Interviewer: The target is a UspA domain-containing protein from Cyanophyceae, possibly just one domain of it: MFQKILVAIDTSEIGKQVFESAITLAKATNASLMLLHVLSSEEEGSPYMPIIFSGMGYAGGDKIIENYRQEWEAFAQQGLELLKSRQQAATQAGVQAEYTQRPGTPGKTICDFAQSWEADTIVIGRRGHSGMSELFLGSVSNYVLHHATCFVLVVQ

The starting design is a 63-residue minibinder: SIIRDEVLYYKGNPIEVIEDSPGNITGIVNPESPLSEREERHLERLLREFFSGYNVRIIIKQQ

Where does it sit?

Designer: Its first strand pairs with the target's last, around V152 and V154, while binder L8, Y10, I15 and several helix residues gather around target F151. Every structure and binding effect here comes from computational prediction, not measurement.

Interviewer: Take the binder mutation I3→F. This loop isoleucine has no steady target contact. Is the variant likely to gain or lose affinity?

Designer: Likely to gain, and it becomes the reference, the design that mutations are made on and compared with. F3 packs on target L153, probably because the ring reaches farther.

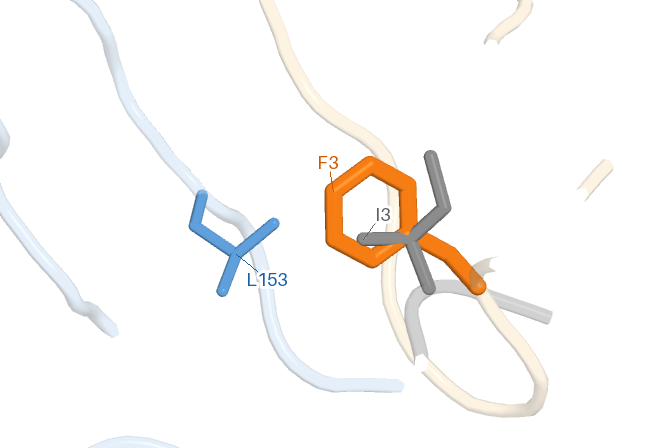
I3→F beside target L153, with the old side chain gray, the new one orange and target residues blue. Throughout, dashed lines are the polar contacts of just the one model drawn; a bond that most other predictions lack is treated as absent in the text.

Interviewer: Strand residue I15 and helix residue L46 both touch target F151. Does I15→R + L46→F make the binder less effective?

Designer: Yes, far less, by prediction, and no reliable pose emerges. Either a charge or extra bulk could disrupt this hydrophobic cluster.

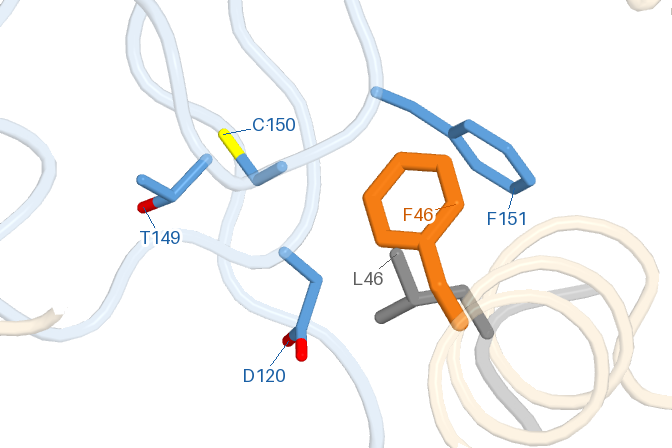
L46→F, overlaid on the earlier pose, near target D120, C150 and F151.

Interviewer: E6, on the first strand, hydrogen-bonds to target S21 and packs against S21, L153 and V155. With E6→Q, would you expect a stronger or weaker binder?

Designer: Weaker, in the model. Glutamine keeps the hydrogen bond and loses only the S21 packing, which hardly explains the drop.

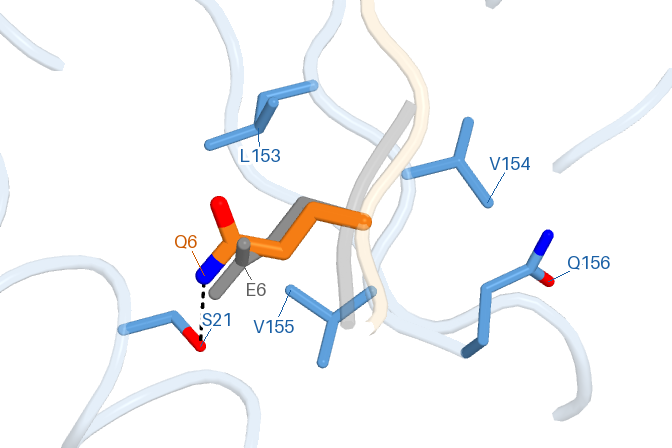
E6→Q with target S21, L153 and V155.

Interviewer: Binder F50, in the helix, lies against target L25, T121 and F151. How do you assess F50→L?

Designer: A predicted gain in affinity, so this is the new reference. Of those contacts, leucine keeps only F151, while binder L46 picks up target C150. The smaller side chain may let the helix settle better.

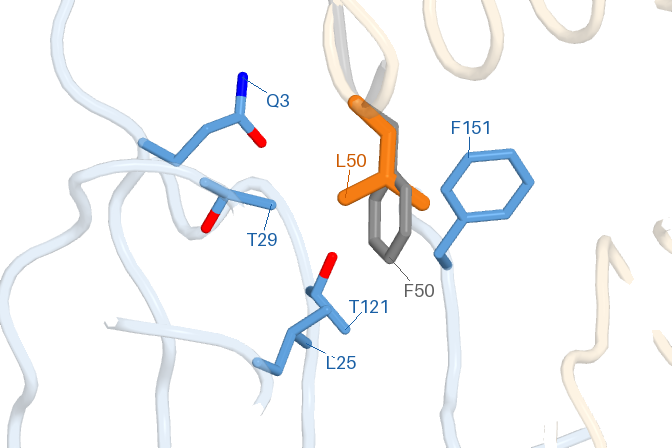
F50→L with target L25, T121 and F151.

Interviewer: L8 sits on the first strand, touching target F151 and L153. Does L8→W reduce the binder's effectiveness?

Designer: Yes, the predicted loss is large, with no dependable placement on the target. Tryptophan is probably too bulky for the space beside the paired strands.

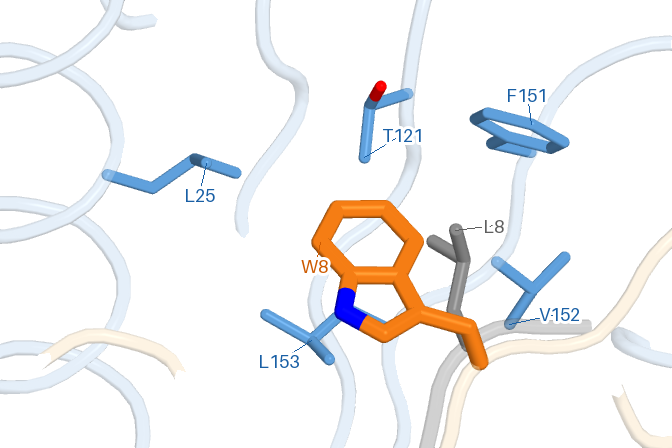
L8→W with target F151 and L153.

Interviewer: Binder V7 pairs its backbone with target V154 and packs on Q156. Would V7→T bind more strongly or more weakly?

Designer: More weakly, as modelled. The backbone bond survives but the Q156 contact goes. Threonine has valine's shape with a hydroxyl replacing a methyl, which may suit that packing less well.

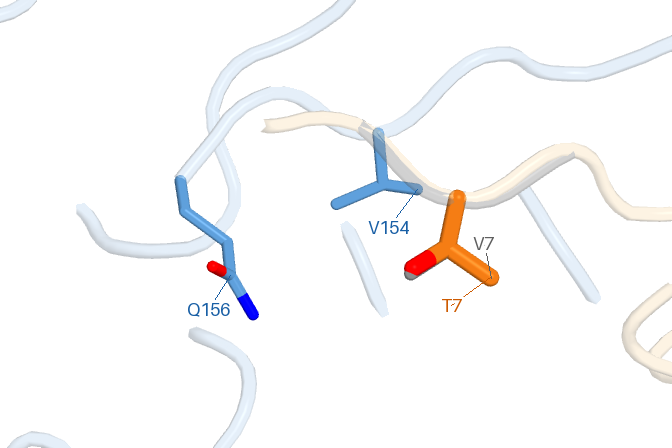
V7→T with target V154 and Q156.

Interviewer: Consider D5→G + E6→A. Loop residue D5 has a backbone bond to target Q156, and E6 still touches S21, L153 and V155. Gain or loss?

Designer: A likely gain in affinity, and both are carried forward. G5 keeps the backbone bond, and A6 lets go of S21 but retains L153 and V155. Binder F3, Y10 and L50 add target L25, C150 and Q3 respectively, while V7 loses Q156, G12 its backbone bond to L145, and L46 its C150 contact. Smaller, uncharged residues may fit this end of the strand better, though neither mutation can be credited alone.

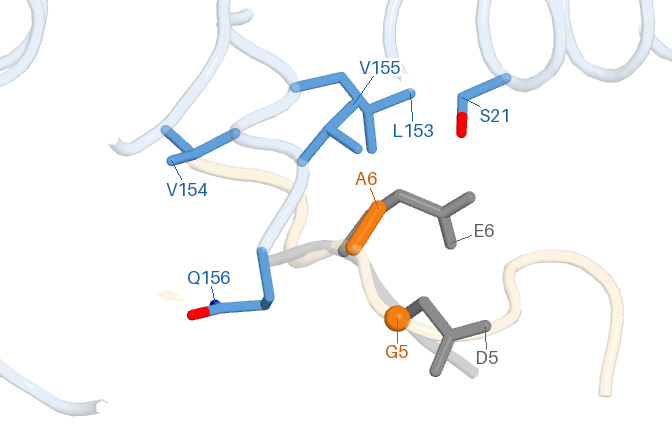
D5→G + E6→A with target S21, L153, V155 and Q156.

Interviewer: On that strand, Y9 packs on target L145 and V154 and pairs with V152, while Y10 touches C150 and F151. Does Y9→T + Y10→F leave a less effective binder?

Designer: Yes, much less, the prediction says. T9 keeps L145 and the pairing, even adding a hydrogen bond to V152's backbone, but misses V154. F10 loses C150. Reduced hydrophobic coverage is a plausible cause.

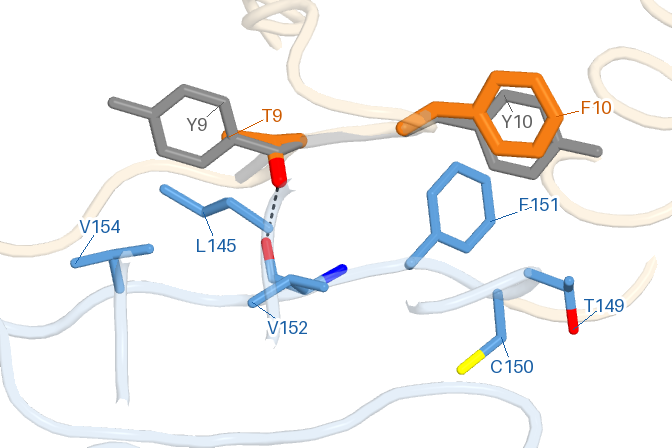
Y9→T + Y10→F with target L145, C150, F151 and V154.

Interviewer: V7 and Y9 supply the backbone bonds to target V154 and V152. Would you call V7→I + Y9→M stronger or weaker?

Designer: Predicted to be far weaker, without a credible pose. Both replacements are hydrophobic, so shape may matter, perhaps that of tyrosine's flat ring, but the two changes can't be separated.

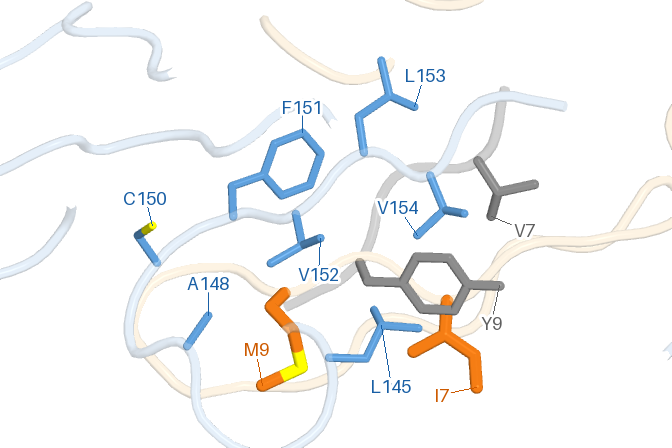
V7→I + Y9→M with target L145, V152 and V154.

Interviewer: Y10 rests on target C150 and F151. What is your assessment of Y10→W?

Designer: Affinity probably holds, and the reference stays. Tryptophan gives up C150 but keeps F151, suggesting that another aromatic ring can do the main job.

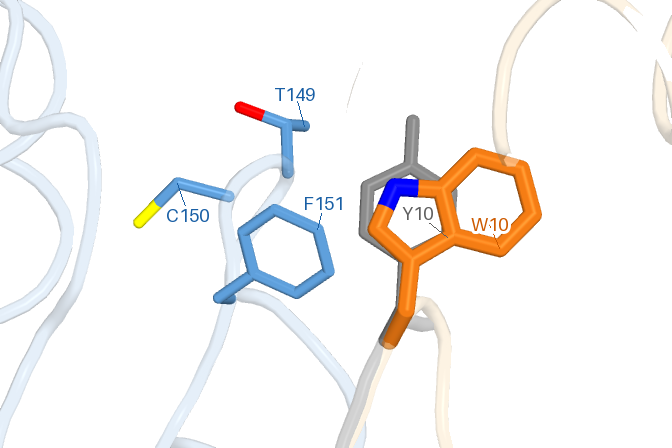
Y10→W with target C150 and F151.

Interviewer: Binder Y10 and L46 both contact target F151. Does Y10→N + L46→I make binding less effective?

Designer: Yes, the expected loss is large, and the pose becomes uncertain. Small, polar asparagine may leave F151 uncovered, and isoleucine's branching may suit the helix poorly. Either could be responsible.

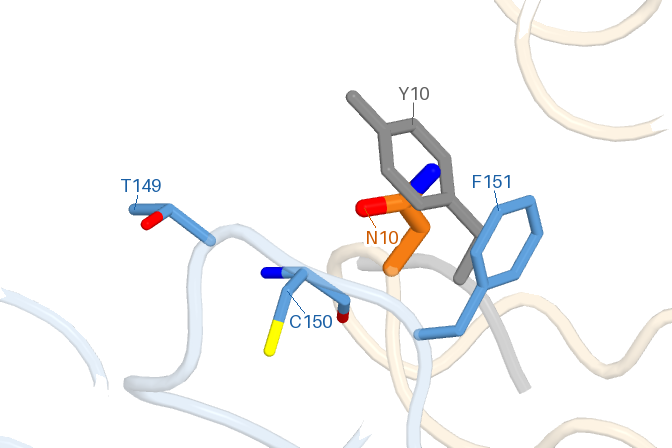
Y10→N, superimposed on the earlier pose, near target T149, C150 and F151.

Interviewer: L46 packs on target F151, while loop residue G53 has no consistent contact. With L46→K + G53→L, stronger or weaker?

Designer: Stronger, by prediction, making this the reference. K46 still packs on F151, presumably through its hydrocarbon stem, and L53 reaches target M1. Binder G12 regains its bond to L145, E32 hydrogen-bonds to H146, and E49 pairs with M1's backbone. A few contacts go, including binder L43's with F151. The new hold on the target's N-terminus may explain the gain, though the mutations come together.

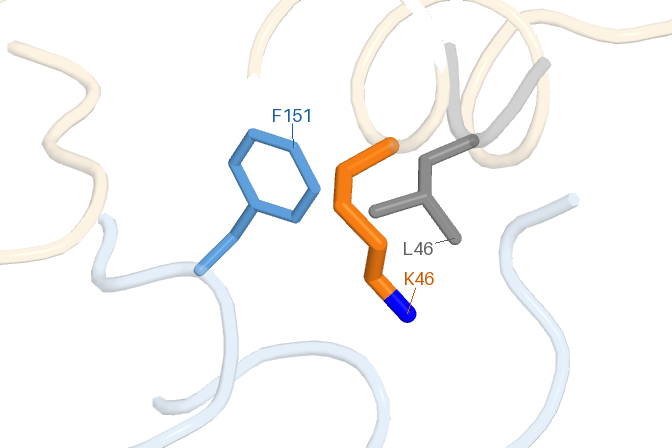
L46→K beside target F151.

Interviewer: Binder G5 has its backbone bond to target Q156, and loop residue F51 now packs on target F2. Is G5→D + F51→T likely to gain or lose affinity?

Designer: Likely to lose a great deal. D5 keeps the bond, but T51 leaves F2 and the binder shifts. Despite some new contacts, F3 loses L153, Y10 loses C150, and E32 loses H146. The missing ring or the restored aspartate could each contribute.

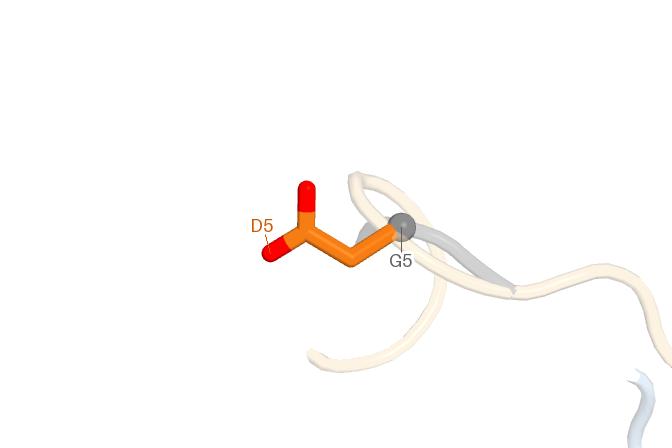
G5→D, with no target residue close enough to be drawn.

Interviewer: Binder F3 touches target L153, and helix residue E49 bonds to M1's backbone. Does F3→E + E49→W lower effectiveness?

Designer: Yes, sharply, in the model. E3 makes no lasting contact. W49 packs on and hydrogen-bonds to target Q3 and D120, but the M1 bond goes, and binder L50 and F51 both lose F2. Those new contacts apparently cannot offset losses at both ends of the site.

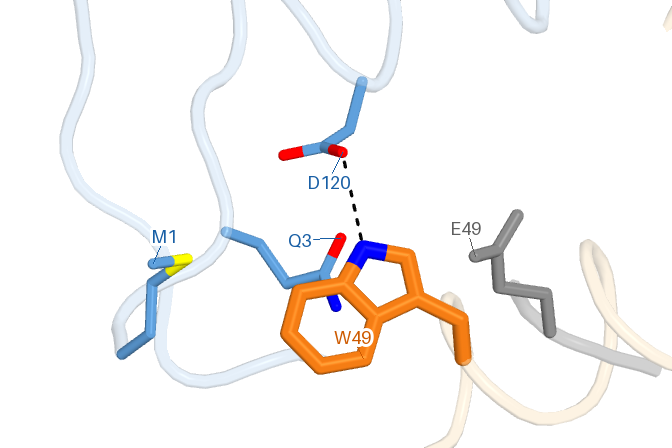
E49→W with target M1, Q3 and D120.

Interviewer: Binder L50 now bonds to target M1's backbone and packs on F2, D120 and F151. Would L50→F be stronger or weaker?

Designer: Far weaker, as computed. The ring keeps F151 but otherwise lies against L25, T29 and T121, while binder E49 loses M1 and F51 loses F2. This agrees with the earlier swap: phenylalanine seems to seat the helix less favorably, here at the expense of the N-terminal contacts.

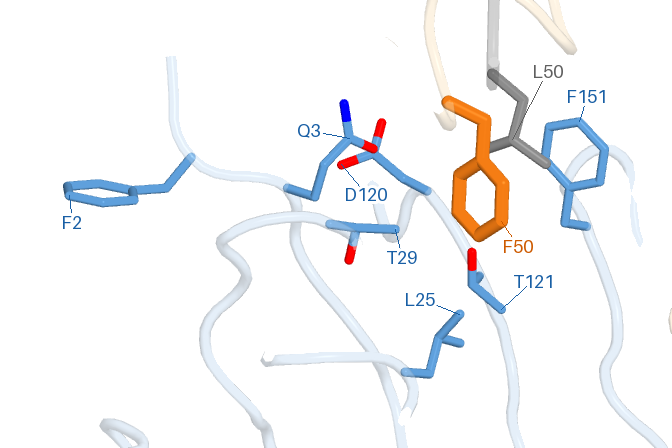
L50→F with target F2, L25, T29, T121 and F151.

Interviewer: In this reference, V7 has just its backbone bond to target V154. How do you assess V7→T here?

Designer: Likely neither gain nor loss in affinity, so valine stays. Threonine preserves the bond. The earlier penalty may have depended on the Q156 packing, which this reference already lacks.

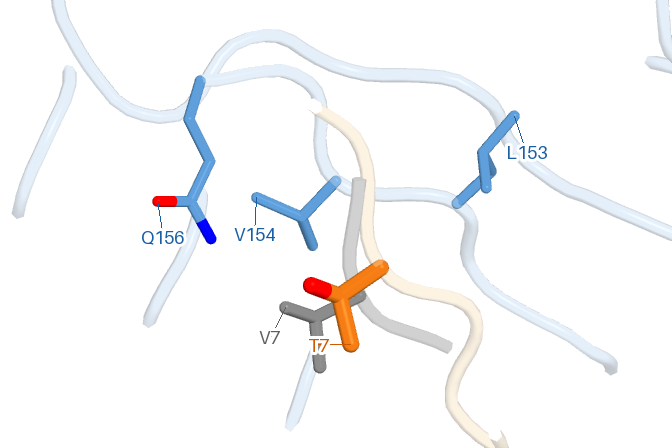
V7→T with target L153, V154 and Q156.

Interviewer: Which design is best overall?

Designer: The one carrying I3→F + D5→G + E6→A + L46→K + F50→L + G53→L. It has a confidently modelled interface and is predicted to bind far better than the start: SIFRGAVLYYKGNPIEVIEDSPGNITGIVNPESPLSEREERHLERKLRELFSLYNVRIIIKQQ

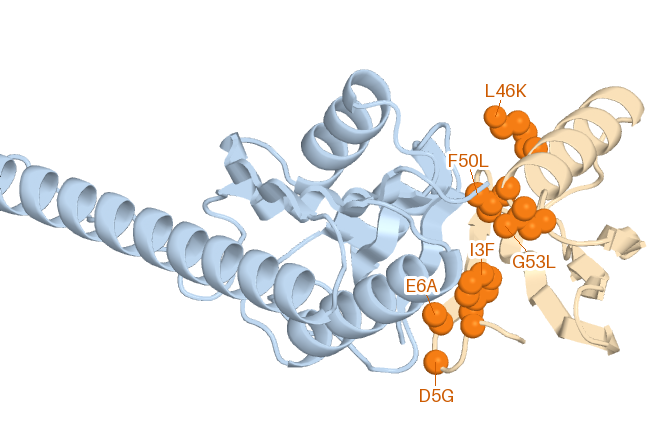
The final complex, with the target pale blue, the binder pale orange and side chains that differ from the start as orange spheres.

Interviewer: What does this target want from a binder?

Designer: The predictions favor a strand paired with target V152 and V154, with hydrophobic cover on F151 and L153. On the binder, that means phenylalanine at 3, leucine at 8, tyrosine at 9 and an aromatic at 10, with small residues at 5 and 6, favored as a pair. In the helix, L47 and L50 cover F151, and lysine is accepted at 46. Binder E49, L50, F51 and L53 hold the target's M1 and F2.

The predictions argue against bulky rings at 8 and 50, and against glutamine at 6. Less certainly, since those mutations come in pairs, avoid replacing the aromatics at 3, 9, 10 and 51 with polar or non-aromatic side chains.